A nanobody against Actinomycetospora serine O-acetyltransferase

The target was serine O-acetyltransferase from Actinomycetospora, possibly a single domain of it. All structures and binding effects here were computed, not measured, and may be mistaken.

Target sequence: MATLHRMHRTRMDDVVIRLVYLRTRGLLGRAVRLLLFVLGIDIPRGVPIGPGLTLVHATAGLVVHPDTRIGRDVTILHGVTLGRADPWVPLHRGPMDLVVEDGAVIGTGAVVLARSGQTLTIGAGAVIGANAVVTRSVGAGETWAGNPARQVFPTDRATG

Starting nanobody: QVQLVESGGGSVQPGESLRLSCQASGRISSINVMAWYRQAPGKQRELVARIFRDGITNYGDSAWGRFTISRDNTRNTVYLQMTSLNVEDTAVYYCNGLRSSSDPDGPGELYWGRGTQVTVSS

Here is the predicted structure of the unmutated complex.
């Protein structure tokens, strides 16, 4: 599992990952965040990210909402959005909590959308399939795919 | 019903420090996320800092490196220690709490305080 994910990782991905962790450092971090933004990577400085982050083809796009927290050893493929489902809701009714727990894997192009007032959790070790649209919490170790995303099992797996 | 009451606001000069407190009424030992938001005149309300029940913190860009959020679960109180204040920090600061439902798909409960004014002027 870990070896497979690392086989798709380039030296550029390694550089980007290091820049993500540097985005939090003082005035340097502001410049780093701007550079990441130009590279198509929008992760606010305040989003906590545990050690061991793996990004794959991240310069092809990644957007992370400020109300997100990311655990240890999370893998995120390109084109992922961790966002808000209801951007029209006024901010005073709009705080949310989007949690990506340890070891979760978020596939290419997946869109994870929490609603105002919701805690939406991608459980530990969960796998989100490519282009899935996730609007509900995902349990630990579960695999979810589709739009809207639903839990899938080994015999139902849509990805190859 | 939970009420959040902010205190500690006031007027200070640039470079000074200020500590805000947010005390919850009633029994809220299990509020999952506590936060400070602020709203300056003519601007949208913005996140300043969040603290989760497990102690992890999350900071808005304007607060990064200068402010510290902490939580005292025995007093049901959240603090915002603000240092190196400047005039752009002038705003009404709001305490916010999010209690998640035991049903992971169920609605949470949001609580807002009435706010406390912080003014930084030379």
């Amino acid at each position: 599992m870990a070896t497979l994910h690392r086989m798709h990782r380039t030296r550029m991905d390694d550089v980007v990952i290091r820049l993500v962790y540097l985005r939090t450092r003082g005035l340097l971090g502001r410049a780093v965040r701007l550079l990441l933004f130009v590279l198509g990577i929008d992760i606010p400085r305040g989003v906590p990210i545990g050690p061991g982050l793996t990004l794959v083809h991240a310069t092809a796009g990644l957007v992370v909402h400020p109300d997100t927290r990311i655990g240890r050893d999370v893998t995120i493929l390109h084109g992922v959005t961790l966002g808000r489902a209801d951007p029209w809701v006024p901010l005073h009714r709009g705080p949310m909590d989007l949690v990506v727990e340890d070891g979760a894997v978020i596939g290419t192009g997946a869109v994870v959308l929490a609603r105002s007032g919701q805690t939406l959790t991608i459980g530990a070790g969960a796998v989100i399939g490519a282009n899935a649209v996730v609007t509900r919490s995902v349990g630990a170790g579960e695999t979810w795919a589709g739009n809207p995303a639903r839990q899938v099992f080994p015999t139902d797996r849509a990805t190859g | 019903q939970v009420q959040l009451v902010e205190s500690g606001g006031g007027s200070v000069q640039p470079g000074e420090s200020l500590r805000l407190s947010c005390q919850a009424s009633g029994r809220i030992s299990s509020i999952n996320v506590m936060a400070w938001y602020r709203q300056a005149p003519g601007k949208q309300r913005e996140l300043v800092a969040r603290i989760f029940r497990d102690g992890i913190t999350n900071y808005g860009d304007s607060a990064w490196g200068r402010f510290t959020i902490s939580r005292d679960n025995t007093r049901n109180t959240v603090y915002l220690q603000m240092t190196s204040l400047n005039v752009e920090d002038t705003a009404v600061y709001y305490c916010n709490g999010l209690r998640s439902s035991s049903d992971p798909d169920g609605p949470g409960e949001l609580y807002w305080g009435r706010g406390t004014q912080v003014t930084v002027s030379s």

The site was mostly loops and strands, with charges at target D67, R69, D97 and R136 beside nonpolar patches at P48, P95 and M96. The nanobody met it with its CDR loops and part of its framework. Numbering runs sequentially along each chain, without an antibody scheme.

1. The first round made the replacement L98→R in CDR3, where leucine lay against target M96 and G117. Predicted binding improved over the starting design, making this the running best. Arginine formed a salt bridge with target D97 and hydrogen bonds to the backbone of P95 and Q118. These probably outweighed the contacts lost elsewhere, including the salt bridge from binder R50 to target D67.

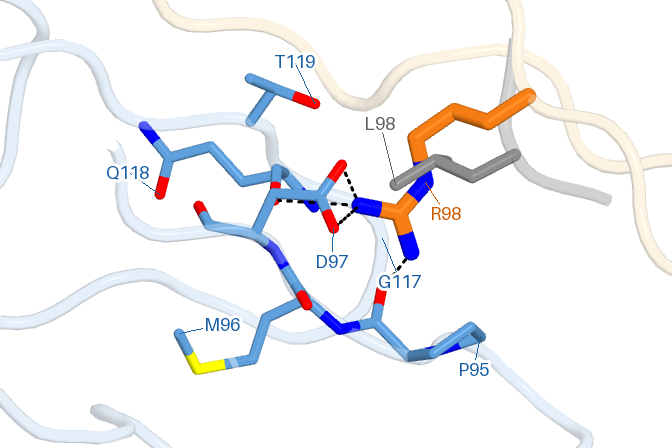
L98→R near target P95, M96, D97 and Q118, with the old side chain gray, the new one orange and target residues blue. In every panel, a dashed line is a polar contact in that particular model; some don't hold up in repeat predictions, and the text doesn't count them.

2. F52→Y added a hydroxyl to a CDR2 ring resting on target R69. When it was introduced into the running best, modelled binding improved, and it was kept. Tyrosine held on to R69 and hydrogen-bonded to target D97, a plausible source of the gain. Binder R50 recovered its salt bridge to target D67, while binder R98 lost its own to D97.

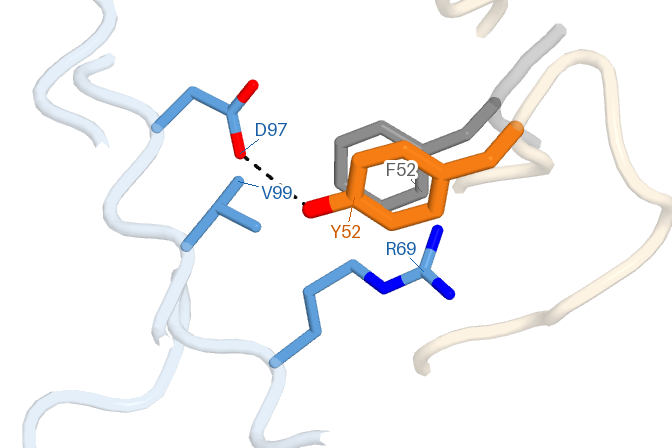
F52→Y beside target R69 and D97.

3. S100→G and S102→R changed two CDR3 serines that had no lasting hold on the target. In silico, affinity fell steeply relative to the running best, and the pair was dropped. Neither new residue engaged the target, and binder L110 lost contact with target G94. The contacts hardly explain so large a fall.

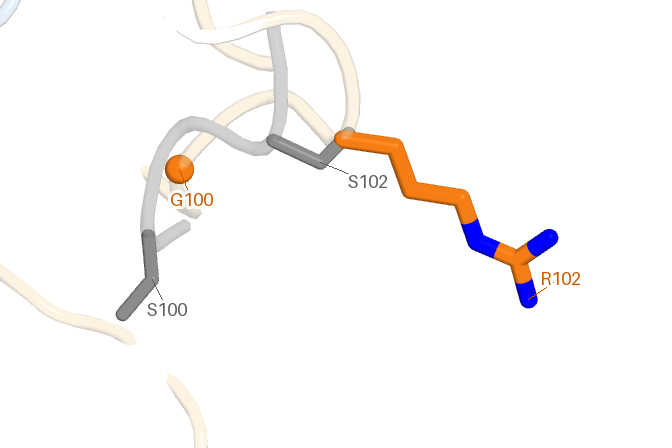
S100→G and S102→R, with no target residue near enough to draw.

4. V33→T changed a CDR1 valine that grazed target D97, and Y52→L removed the ring spanning target R69 and D97. The predicted outcome was a large loss of binding, so neither was kept. The variant had no reliable placement on the target. Losing the ring may have mattered, but the threonine could also have contributed.

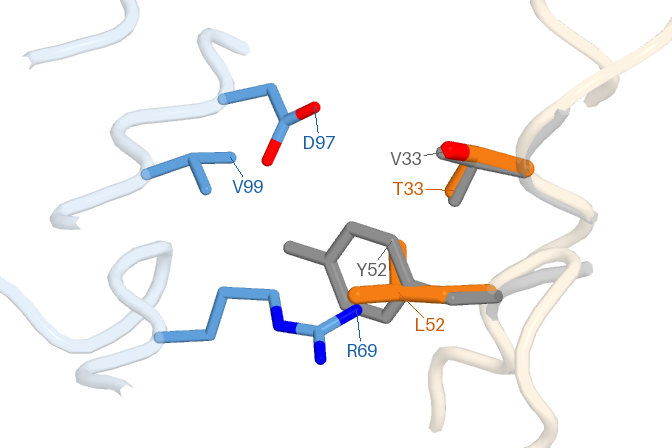
Y52→L and V33→T, overlaid on the earlier pose near target R69 and D97.

5. Y52→H put a smaller, more polar ring in place of the tyrosine touching target R69 and D97. The computed verdict was a much poorer binder, and tyrosine stayed. Histidine still lay on R69 but no longer contacted D97, and binder I56 and R98 lost packing too. The shorter ring probably could not span both target residues.

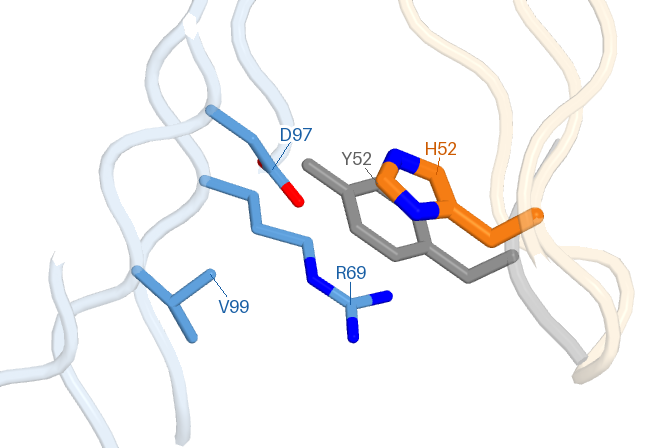
Y52→H beside target R69 and D97.

6. R98→F replaced an arginine that by then lay against target D97 and hydrogen-bonded to T119 and the backbone of P95 and G117. Modelled binding weakened sharply, and the replacement was discarded. No convincing complex emerged. Leucine had been accommodated here without such bonds, so the rigid ring's shape was a likelier problem than its lack of polarity.

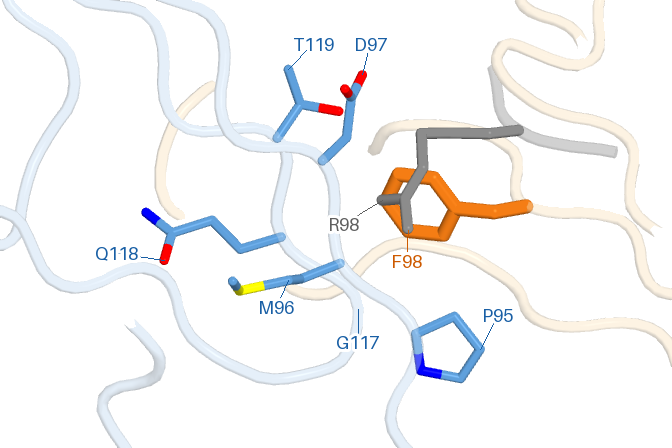
R98→F among target P95, D97, G117 and T119.

7. R50→Y removed a CDR2 arginine that paired with target D67 and D97 and bonded to the M96 backbone, while R98→Q shortened the side chain reaching target P95, G117 and T119. Computed affinity dropped far below the running best, and both arginines stayed. The binding mode became uncertain. Removing two positive charges beside target aspartates was plausibly costly, though the two effects could not be separated.

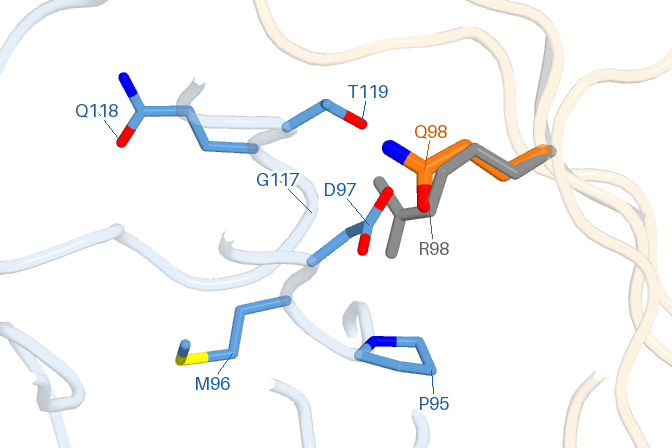
R98→Q, overlaid on the earlier pose near target P95, D97, G117 and T119.

8. R50→W changed only the arginine that paired with target D67 and D97. The outcome was a large predicted loss of binding, with no dependable pose, and it was set aside. Tryptophan offers bulk but no charge, which suggested that this acidic patch needed the arginine's charge or flexible reach.

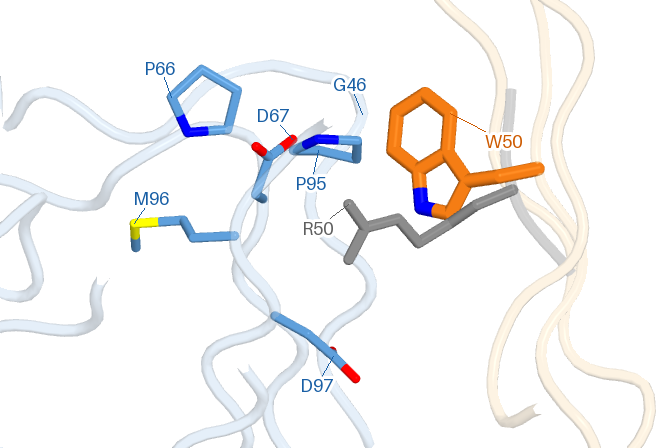
R50→W near target D67, M96 and D97.

9. P104→D and D105→Y altered neighbours in CDR3. The proline's backbone bonded to target Q118, while the aspartate paired with target R136 and bonded to R115 through its backbone. The variant was predicted to be a far weaker binder and was not retained. It found no settled position, perhaps because the loop lost both proline's rigidity and a well-placed charge.

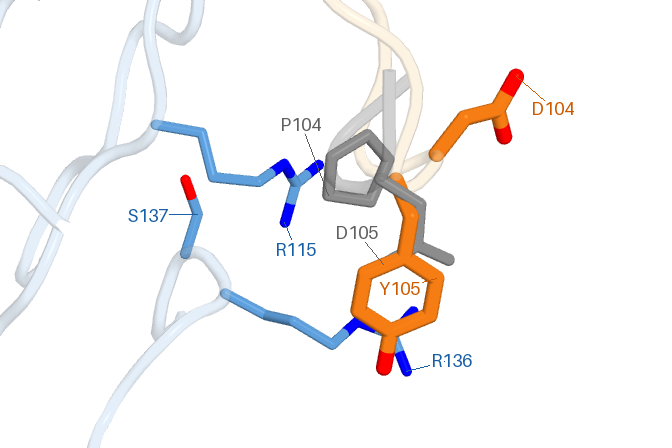
P104→D and D105→Y, overlaid on the earlier pose near target R115 and R136.

10. R98→L restored leucine in place of the arginine bonding to target P95, G117 and T119, and S100→G trimmed a serine with no stable contact. Together they improved modelled binding and entered the running best. Leucine nestled against target M96, D97 and G117, and glycine just brushed T119. Binder N32 gained a hydrogen bond to target T119, while binder Y52 lost its bond to D97. Glycine may have let the loop settle around leucine, though neither replacement was tested alone here. Its presence also cast suspicion on S102→R in round 3.

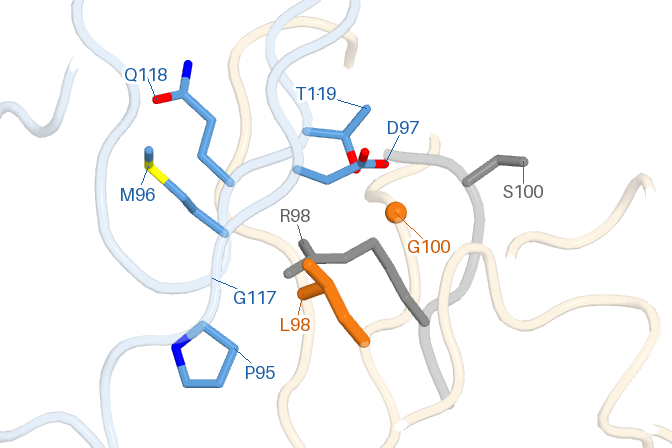
R98→L and S100→G near target M96, D97, G117 and T119.

11. D54→N neutralized the CDR2 aspartate that formed a salt bridge with target R69. In silico, affinity declined severely, and aspartate was retained. The complex could not be placed with confidence. Since asparagine is nearly the same size and shape, the missing negative charge was the likely cause.

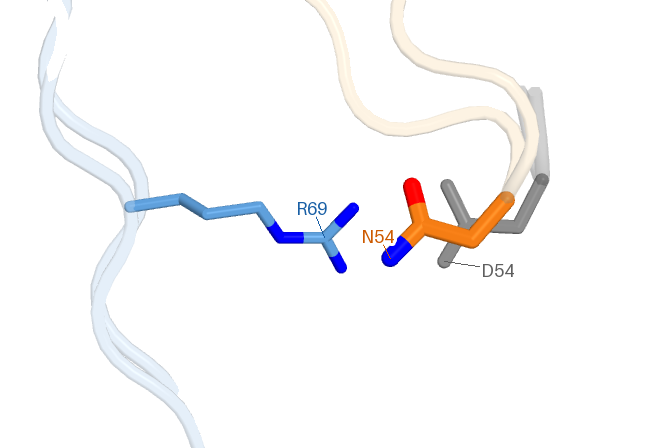
D54→N, overlaid on the earlier pose beside target R69.

12. D54→G removed the side chain paired with target R69, and L110→D put a charge where a CDR3 leucine covered target P95 and G117. The computed outcome was a heavy loss of binding, and both were discarded. No credible pose remained. Losing the salt bridge could have sufficed, judging from round 11, so the effect of aspartate at binder position 110 stayed unknown.

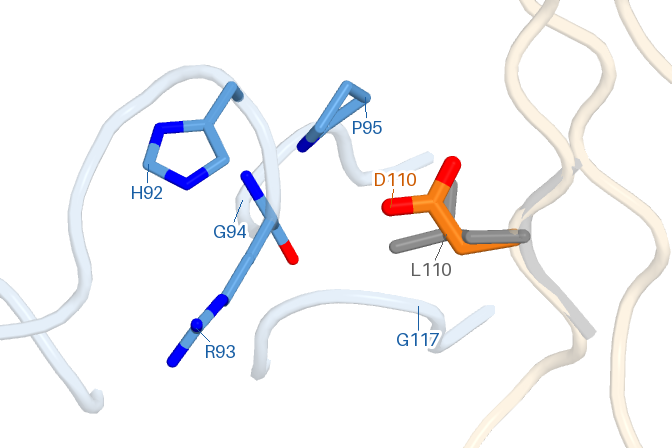
L110→D, overlaid on the earlier pose near target P95 and G117.

13. V33→I enlarged the CDR1 residue touching target D97, and L110→N made the side chain over target P95 and G117 polar. The predicted verdict was an improved binder, which became the running best. Isoleucine kept the D97 contact, and asparagine both lay on P95 and hydrogen-bonded to its backbone. CDR3 contacts also shifted: binder S101 and D103 made backbone bonds to target T119 and Q118, and binder P104 took over packing on target R136 from D105. The gain may have come from this rearrangement, but could not be assigned to either replacement.

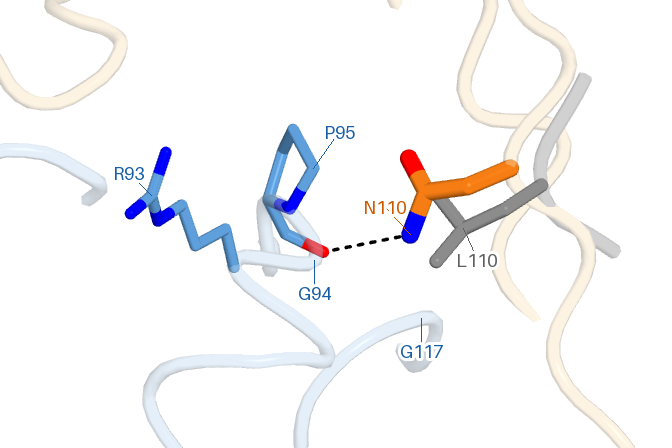
L110→N beside target G94, P95 and G117.

14. Y52→K and I56→Q replaced two CDR2 residues that lay against target R69, the isoleucine also touching P48. With both introduced, modelled binding was greatly weakened, and the running best stood. The pose was unresolved. Lysine may have been repelled by R69, and glutamine would have offered a less hydrophobic surface to P48.

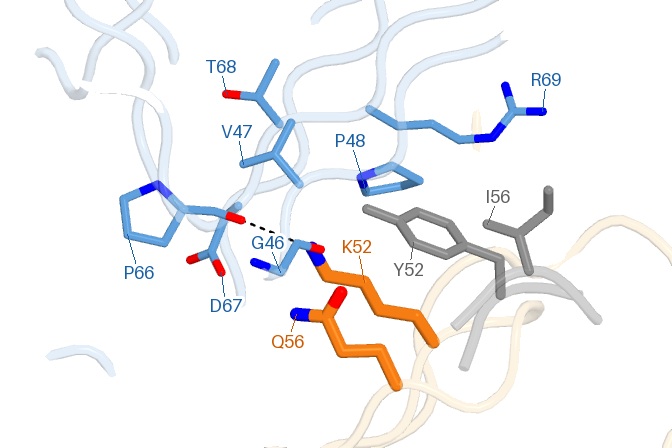
Y52→K and I56→Q near target P48, D67 and R69.

15. L98→I swapped the leucine against target M96 and G117 for its isomer. Computed affinity fell far short of the running best, without a trustworthy pose, and leucine stayed. Isoleucine branches right next to the backbone, unlike leucine and arginine, and may have crowded the site or distorted the loop.

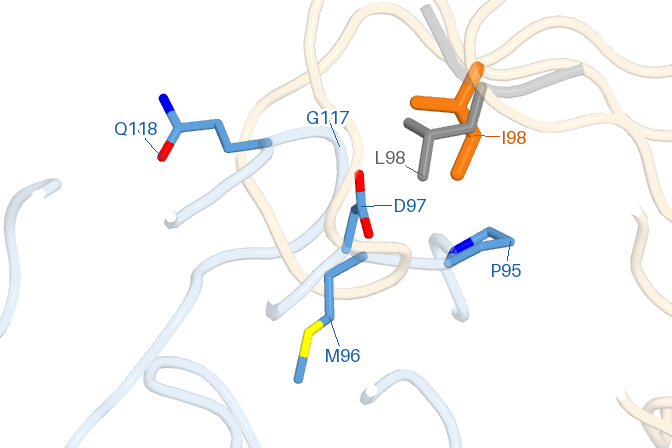
L98→I, overlaid on the earlier pose near target M96, D97 and G117.

16. R50→E reversed the charge paired with target D67, and Y59→F removed the hydroxyl from a CDR2 residue that barely reached target G46. The outcome was a large predicted loss of binding, and neither was carried forward. No well-defined complex was found. Repulsion between glutamate and the target's aspartates seemed the likelier cause, although Y59→F was never tested alone.

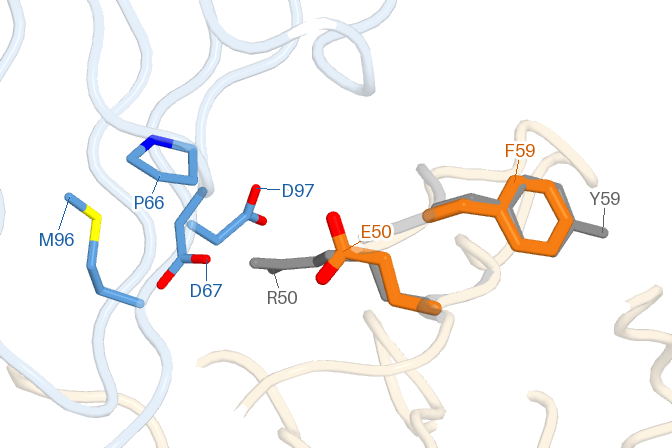
R50→E and Y59→F, overlaid on the earlier pose near target D67, M96 and D97.

The best design overall came from round 13 and differed from the start by V33→I, F52→Y, S100→G and L110→N. It was predicted to bind far better than the starting nanobody, with a confidently modelled interface.

Final nanobody: QVQLVESGGGSVQPGESLRLSCQASGRISSINIMAWYRQAPGKQRELVARIYRDGITNYGDSAWGRFTISRDNTRNTVYLQMTSLNVEDTAVYYCNGLRGSSDPDGPGENYWGRGTQVTVSS

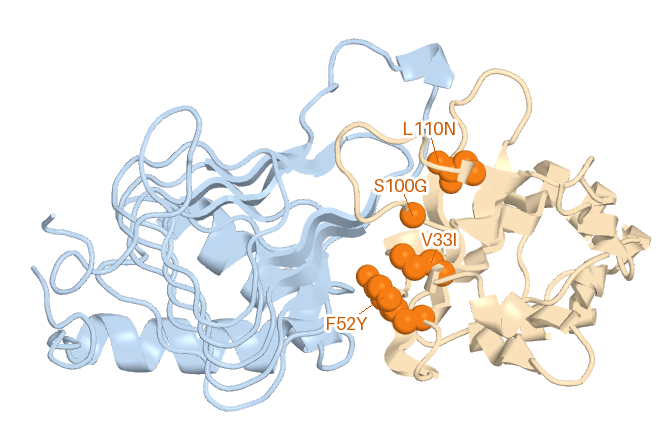
The whole final complex, with the target pale blue, the binder pale orange and side chains that differ from the start as orange spheres.

For this target, the predictions favored complementary charges in CDR2: binder R50 against target D67, and binder D54 against target R69. They also favored a six-membered aromatic ring at binder position 52, preferably tyrosine, lying on that same arginine. Binder I56 on target P48, framework W64 on target T24, R45 and G46, and the salt bridge from binder D61 to target R33 persisted, though none was tested alone.

In CDR3, the predictions favored leucine or arginine at position 98, depending on context, and a loop able to make backbone hydrogen bonds along target G117 to T119. Binder G100, N110 and I33 belonged to the best combination, but each arrived with a partner replacement. The changes to avoid, on these predictions, were loss of the charge at binder position 50 or 54, a smaller ring at 52, and phenylalanine or isoleucine at 98. Replacing P104 and D105 together, or adding arginine at 102 alongside G100, was also disfavored.